The target is the bacterial ribosome maturation factor RimM.

Target sequence: MQNKIIIGRFGSTYGIKGWIKIISFTDPKVKILQYQPWWIKKNQQWQQIDIEDSKCHGKNIIVKLHDIDNCDQAKTYTNIDINIQHDQLPKLPKDEYYWSDLEGLTVLDKSGKKLGIVDHLIETGSNDVLVIKNGKQHLIPYIDNVIIKVDLKKKIIKVDWELL

Starting nanobody, numbered sequentially along the chain: QVQLVESGGGLVQAGGSLRLSCAASGLTISDYAMGWFRQAPGKEREFVAAIGLYGYLKYADSVKGRFTISRDNSKNTQYLQMNSLKPEDTAVYYCAAAKYWSGSSWSNADYWGQGTQVTVSS

Backbone model:
């Protein structure tokens, strides 16, 4: 089972009838419910999670799992990571990429000079920014007139940008 | 305003097939989990099948292997292909849409259709 992605974690129990809080790593947090099915590793084995129901209480997400009907049963799930397979991610339009696909790529300038490796991305409200490392941290805006090409097969991003 | 309009119901002999359609207006079905429920007279509404935003399929045990849910985003329509029909499949079938996956209970369903009658004679 290669290519699992952690998207959240089971939190504390909610009430006495088997509901469990979800700690979501998606943005927005409720989007975790759109990624189905969920997978967990329990007792050294992967198993698919069958959700019976879900509710949102303010910013809290709670789920009812099939056949989990009391607090003792629900507690066995606390702190277990919620995973999906990579192919469950929605297909993106041409020239759009997930942040996880860009992490680790080699950033090259127009001349092919290596500028660094993508460490992570940040959101600034108007555009995403590549955070790259080359001894120290540099920021490159992820926008059309800066990003020349993304090549996931060669694991490179070519940019029109100069480090100062 | 949102409307879900079911069609394709009718009378069919046991062993036969029907294809139900649910045409949506006022919403884009690719933004929703889409589902089918049914209700026989004197019984509670029960889950039949659902398709998630990204293609996850769930079926009730009573219909697995006989029914197939699908959707055509270009027509903004979901379908339920019902094969090997049995008299116990007789019910009013409802289309539903939910913003987020709600398992088999769909307590968070945002929209429901008016239903279409399916009658399976022996």
């Amino acid at each position: 089972m290669q290519n699992k992605i952690i998207i959240g974690r089971f939190g504390s129990t909610y009430g006495i009838k088997g509901w469990i809080k979800i700690i979501s790593f998606t943005d927005p947090k409720v989007k975790i419910l759109q990624y189905q099915p969920w997978w967990i590793k329990k007792n050294q084995q992967w198993q698919q999670i069958d959700i019976e129901d879900s509710k949102c209480h303010g910013k809290n997400i709670i789920v009812k799992l099939h056949d989990i009907d009391n607090c003792d049963q629900a507690k066995t799930y606390t702190n277990i990571d919620i995973n999906i397979q990579h192919d469950q991610l929605p297909k993106l339009p041409k020239d759009e990429y997930y942040w996880s696909d860009l992490e680790g790529l080699t950033v090259l300038d127009k001349s092919g000079k290596k500028l660094g490796i993508v460490d992570h991305l940040i959101e600034t409200g108007s555009n995403d920014v590549l955070v790259i490392k080359n001894g120290k941290q540099h920021l490159i805006p992820y926008i059309d007139n800066v990003i020349i090409k993304v090549d996931l097969k060669k694991k490179i991003i070519k940019v029109d940008w100069e480090l100062l | 305003q949102v409307q879900l309009v079911e069609s394709g119901g009718g009378l069919v002999q046991a062993g036969g097939s029907l294809r139900l359609s649910c045409a949506a207006s006022g919403l884009t079905i690719s933004d929703y989990a889409m589902g089918w429920f049914r209700q026989a007279p004197g019984k509670e509404r029960e889950f039949v099948a659902a398709i998630g935003l990204y293609g996850y399929l769930k079926y009730a045990d009573s219909v697995k292997g006989r029914f197939t849910i699908s959707r055509d985003n270009s027509k903004n329509t979901q379908y339920l292909q019902m094969n090997s029909l049995k008299p116990e499949d007789t019910a009013v079938y409802y289309c539903a849409a939910a913003k987020y996956w709600s398992g088999s209970s769909w307590s968070n369903a945002d929209y429901w259709g008016q239903g279409t009658q399916v009658t399976v004679s022996s």

All structures and binding effects here are computed predictions, not measurements.

The first variant changes L to Q at position 53 and N to Q at position 108. With these substitutions, the binder is predicted to grip the target better. In CDR2, Q53 rests against target Q34, as the leucine does. In CDR3, N108 hydrogen-bonds to the backbone of target S54, whereas the longer Q108 reaches the backbone of C56 and lies against K55. Binder S107 also gains a backbone hydrogen bond to target D53. The extra reach may explain the gain, though neither substitution is tested alone. This variant becomes the template, the design on which further substitutions are made.

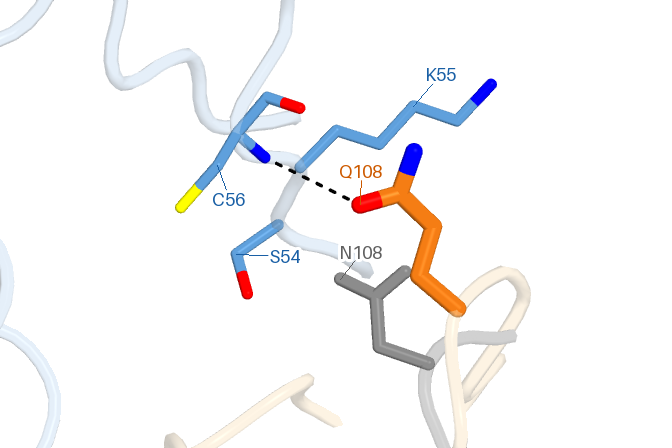
N to Q at position 108 beside target S54, K55 and C56, with the old side chain gray, the new one orange and target residues blue. Throughout, dashed lines are the polar contacts of just the one model drawn; the description keeps to bonds found in a majority of the models.

Changing Y to F at position 54 and W to Q at position 101 leaves predicted binding about the same. F54 keeps the contacts with target Q34, Y35 and P90, suggesting that the hydroxyl is dispensable. Q101 trades the tryptophan's packing against target Q36 and I51 for side-chain hydrogen bonds to D53 and S54, perhaps an even exchange. The template is unchanged.

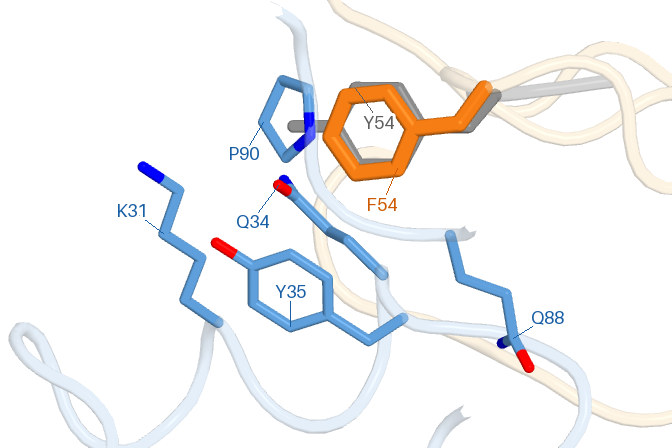
Y to F at position 54, with target Q34, Y35 and P90.

Substituting S to T at position 104 and S to K at position 105 is expected to make a tighter binder. Both CDR3 positions keep their backbone pairing with target E52. T104 adds a hydrogen bond to target H66, while K105 replaces a hydrogen bond to the E52 backbone with packing and a salt bridge to that residue. A positive charge plausibly suits this acidic strand. Both substitutions enter the template.

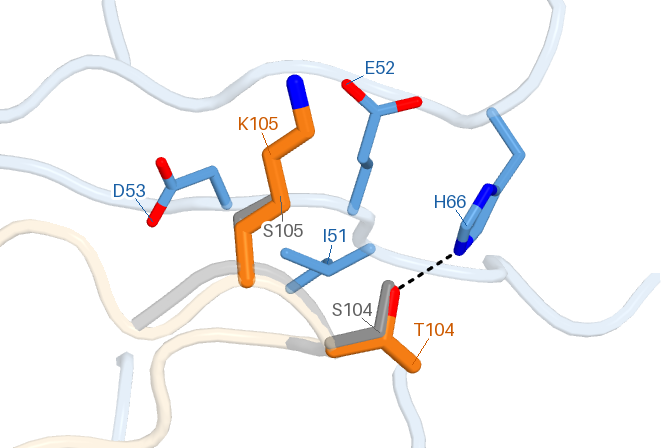
S to T at position 104 and S to K at 105, with target E52, D53 and H66.

Together, Y to N at position 56 and G to D at position 103 sharply reduce predicted affinity. In the template, Y56 of CDR2 lies against target Q36 and P37 and hydrogen-bonds to Q48, while G103 only grazes target I51, E52 and D53. The variant cannot be placed reliably, so its contacts are unknown. Losing the ring or adding an acid beside acidic residues could each be responsible.

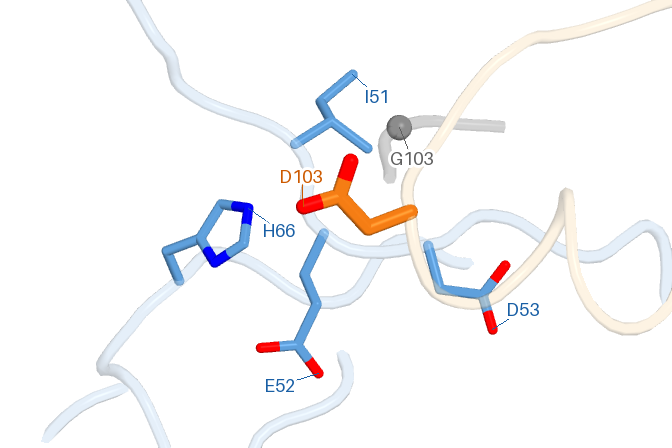
G to D at position 103, overlaid on the template pose near target E52 and D53.

For Y to D at position 100, G to A at 103 and S to A at 107, computed affinity is far lower than the template's. No dependable complex emerges. The substitutions remove a CDR3 ring that covers target V30, L33 and Q34 and a hydroxyl that bonds to target D53, and the alanine at 103 may crowd the loop.

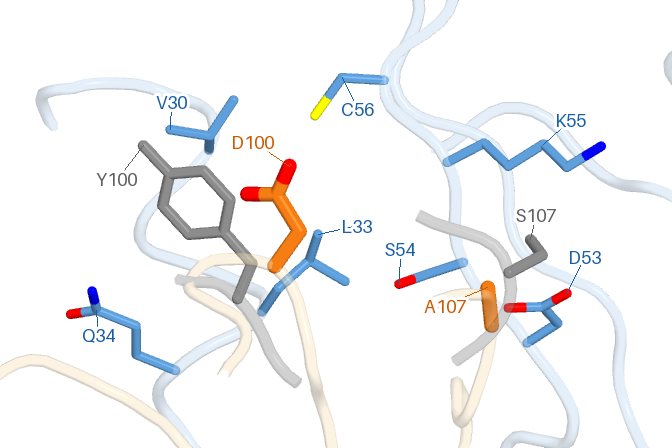
Y to D at position 100 and S to A at 107, overlaid on the template pose near target V30, L33, Q34 and D53.

With Y to W at position 56 and T to G at position 104, the prediction is greatly weakened binding. The binding geometry is unresolved. Tryptophan remains aromatic but may not fit where tyrosine meets target P37 and Q48. Glycine lacks the side chain that bonds to target H66 and could loosen the loop.

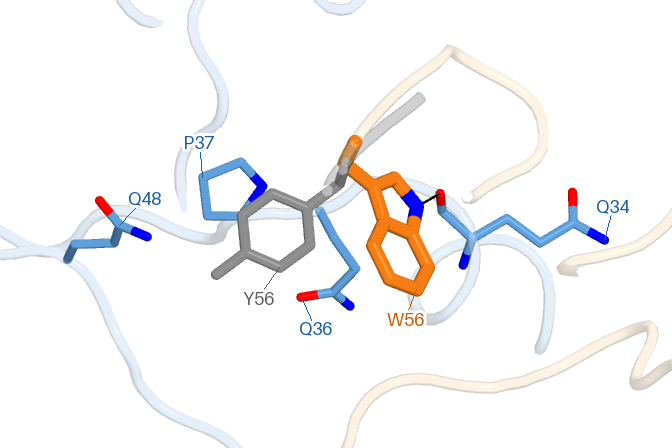
Y to W at position 56, with target Q36, P37 and Q48.

Carrying Y to N at position 56 and G to R at position 103, the binder is predicted to grip far less well. It finds no convincing position on the target. A positive residue at 103 thus fares like a negative one, but both variants also lose binder Y56, which alone might account for the result.

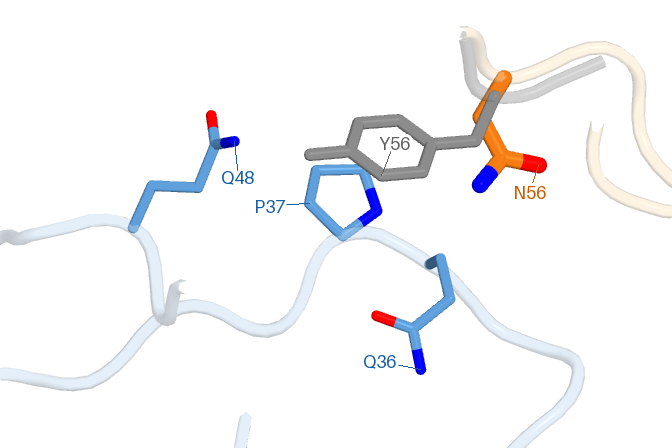
Y to N at position 56, overlaid on the template pose near target Q36, P37 and Q48.

The next variant combines Y to Q at position 100, S to N at 102 and S to H at 107, and according to the prediction it binds far worse. Q100 still touches target V30 and L33 but loses Q34. N102 gives up the hydrogen bond that the template's serine makes to target S54. H107 keeps a bond to target D53 but loses the one from its own backbone, and binder T104 releases target H66. These scattered losses probably add up.

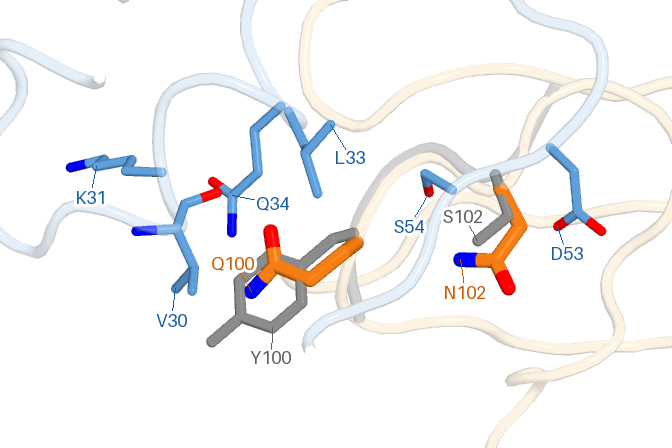
Y to Q at position 100 and S to N at 102, with target V30, L33, Q34 and S54.

Changing S to N at position 102, G to T at 103 and Q to D at 108 is expected to make a much looser binder. The new contacts cannot be assigned. The template's bonds from S102 to target S54 and from Q108 to the target C56 backbone are both at risk, and a branched residue at 103 may distort the loop.

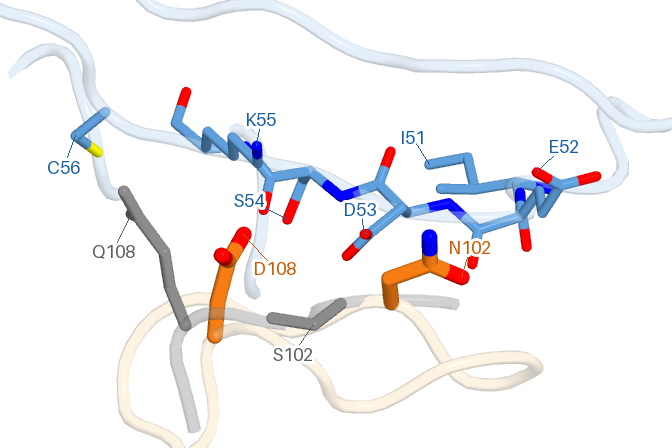
S to N at position 102 and Q to D at 108, overlaid on the template pose near target S54, K55 and C56.

The combination of Y to W at position 54, Y to F at 56 and Y to E at 100 strongly reduces modeled affinity. No trustworthy arrangement results. F56 lacks the hydroxyl that bonds to target Q48, E100 brings charge to a position facing nonpolar target V30 and L33, and W54 adds bulk near target P90. Any of these could contribute.

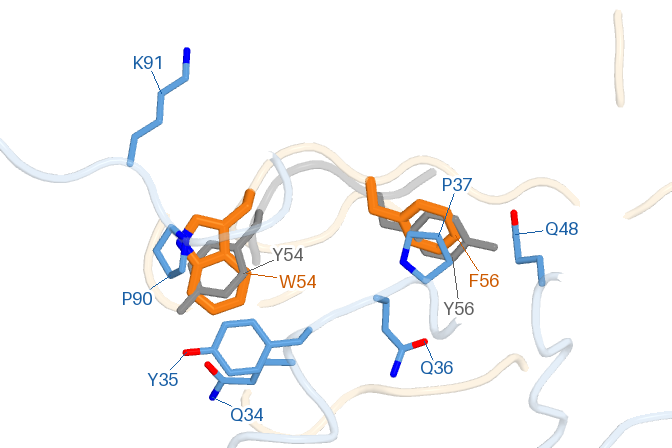
Y to W at position 54 and Y to F at 56, with target Y35, P37, Q48 and P90.

For Y to L at position 56 and Q to Y at position 108, predicted affinity is far lower. The complex is too uncertain to read. Leucine is hydrophobic but offers neither a flat ring for target P37 nor a hydroxyl for Q48, and tyrosine may be unable to reproduce glutamine's bond to target C56.

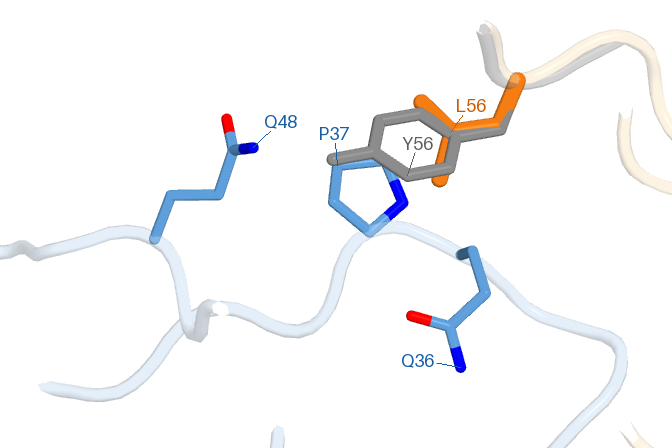
Y to L at position 56, overlaid on the template pose near target Q36, P37 and Q48.

With T to D at position 104 and S to N at position 107, the prediction is weakened binding. D104 preserves the bonds to target E52 and H66. N107, however, loses the hydrogen bonds to target D53, and neighboring Q108 loses its bond to target C56. Serine's small size may let this segment sit close, although an acid beside target E52 could also carry a cost.

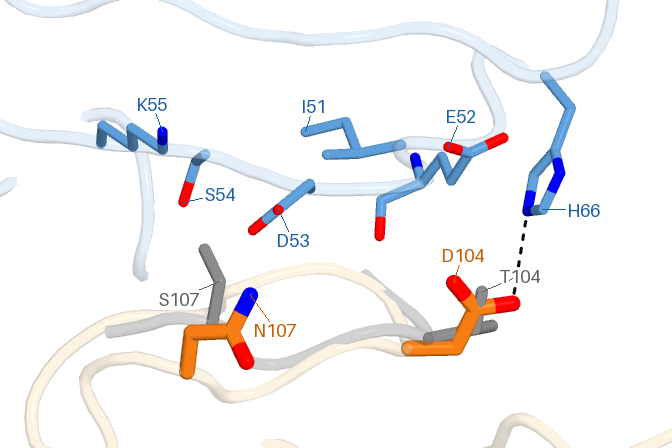
T to D at position 104 and S to N at 107, with target E52, D53 and H66.

Given Y to F at position 54, W to Q at 101 and S to Q at 102, the binder is predicted to grip the target better. F54 keeps its packing, Q101 bonds to target D53 and S54, and binder Y100 shifts from target L33 to K31. Whereas S102 bonds only to target S54, Q102 holds S54 through its backbone, hydrogen-bonds to the backbone of target L33 and Y35, and nestles against L33, Q36, W38 and I51.

The first two substitutions are roughly neutral on an earlier template, so Q102 is the likeliest source of the gain. Its length appears to let it bridge separate segments of the target. All three substitutions join the template.

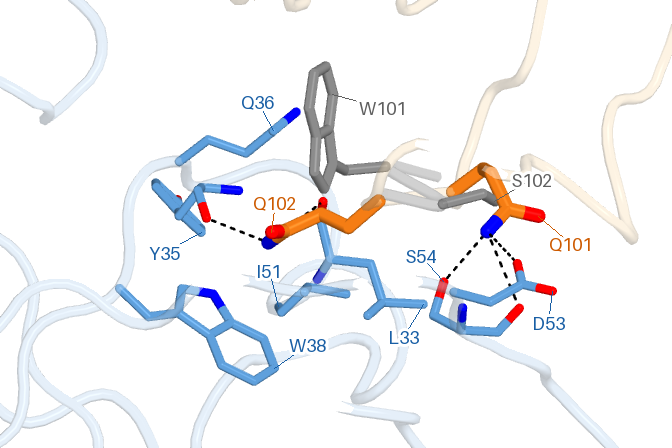
W to Q at position 101 and S to Q at 102, with target L33, Y35, W38, D53 and S54.

Pairing D to L at position 31 with T to D at position 104 gives a variant predicted to bind far worse than this template. It has no reliable placement. Binder D31, in CDR1, only brushes target Q34, and D104 keeps its hydrogen bonds in an earlier variant, so the contacts do not explain so large a loss.

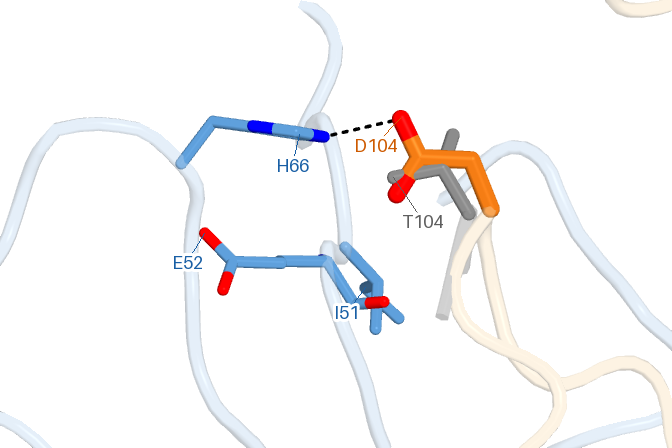
T to D at position 104, with target I51, E52 and H66.

Substituting Y to F at position 56 and Y to L at position 100 is expected to loosen binding greatly. The binder's orientation is left uncertain. Both replacements are hydrophobic, which suggests that the hydroxyl bonding to target Q48, the ring against target V30, K31 and Q34, or both supply something that hydrophobicity alone cannot.

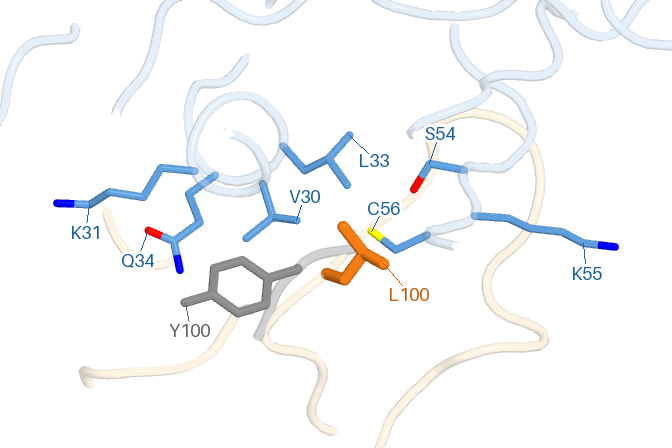
Y to L at position 100, overlaid on the template pose near target V30, K31 and Q34.

Together, Q to G at position 102 and T to S at position 104 reduce computed affinity steeply. Backbone bonds to target S54 and E52 survive, but all of the glutamine's side-chain contacts vanish, and S104 makes no bond to target H66. Backbone contacts alone seem unable to compensate.

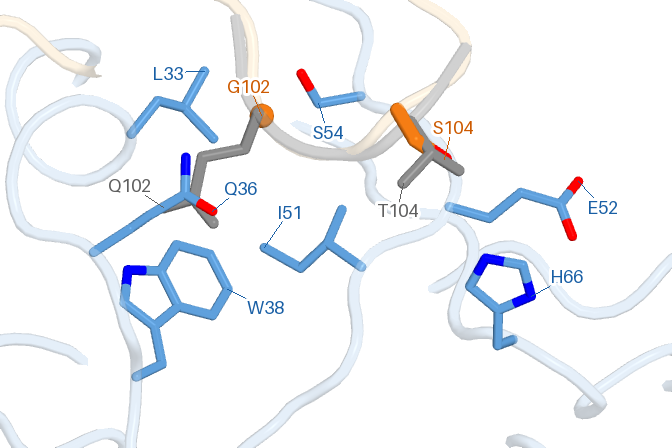
Q to G at position 102 and T to S at 104, with target L33, W38, E52 and H66.

For D to G at position 31 and G to E at position 103, modeled affinity is far lower. No credible complex is found, as with every variant that replaces G103. Glycine may permit a backbone shape or close approach that side chains prevent, although it is never changed alone and the loss of binder D31 may matter too.

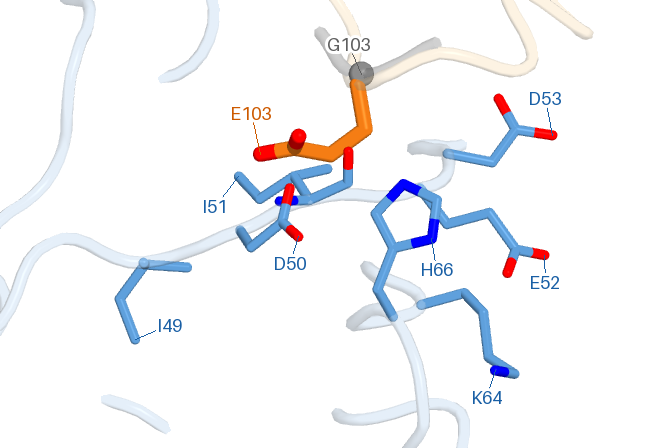
G to E at position 103, overlaid on the template pose near target I51, E52 and D53.

With Q to W at position 101 and Q to G at position 102, the prediction is weakened binding. The glutamines' side-chain network disappears, leaving backbone bonds from W101 to target Q36 and from G102 to target S54. Binder Y100 regains target L33, apparently too little to make up the difference. The template stands.

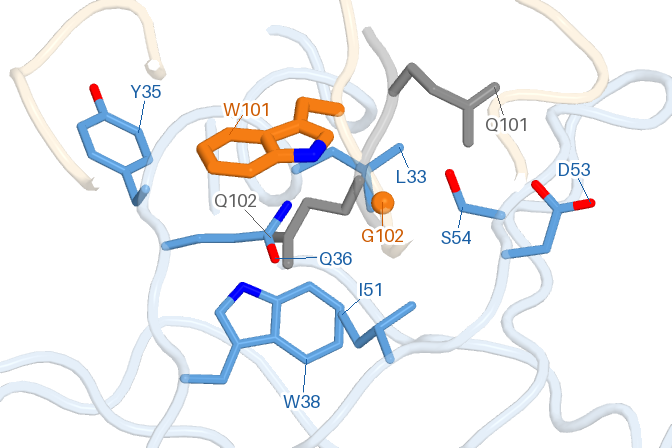
Q to W at position 101 and Q to G at 102, with target L33, Q36, D53 and S54.

The best design therefore carries Q53, F54, Q101, Q102, T104, K105 and Q108. It is predicted to bind far better than the starting nanobody, with moderate confidence in the modeled interface.

Final sequence: QVQLVESGGGLVQAGGSLRLSCAASGLTISDYAMGWFRQAPGKEREFVAAIGQFGYLKYADSVKGRFTISRDNSKNTQYLQMNSLKPEDTAVYYCAAAKYQQGTKWSQADYWGQGTQVTVSS

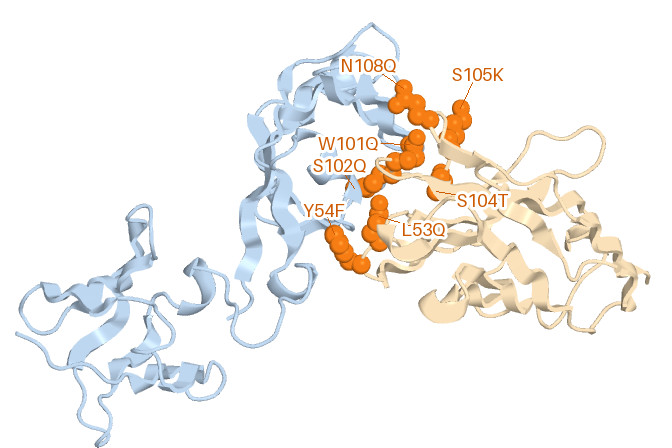
The final complex, with the target pale blue, the binder pale orange and side chains that differ from the start as orange spheres.

Against RimM, the predictions favor a CDR3 that pairs its backbone with target E52 and lines that strand with polar side chains. These include threonine at 104 for target H66, lysine at 105 for E52, a small serine at 107 for D53 and glutamine at 108 for K55 and C56. Glutamine at 102, long enough to reach the backbone of target L33 and Y35, has the clearest individual support.

They also favor tyrosine at binder positions 56 and 100, facing target P37 and Q48 and the helix from V30 to Q34, respectively. Position 54 appears to accept tyrosine or phenylalanine, and 101 tryptophan or glutamine. Binder K58 keeps a salt bridge to target D50, though its value is untested.

The predictions disfavor replacing binder Y56, Y100, G103 or S107, stripping the side chain from 102, adding acidic residues to CDR3, and possibly replacing D31. Because every variant combines substitutions, each of these preferences remains an inference.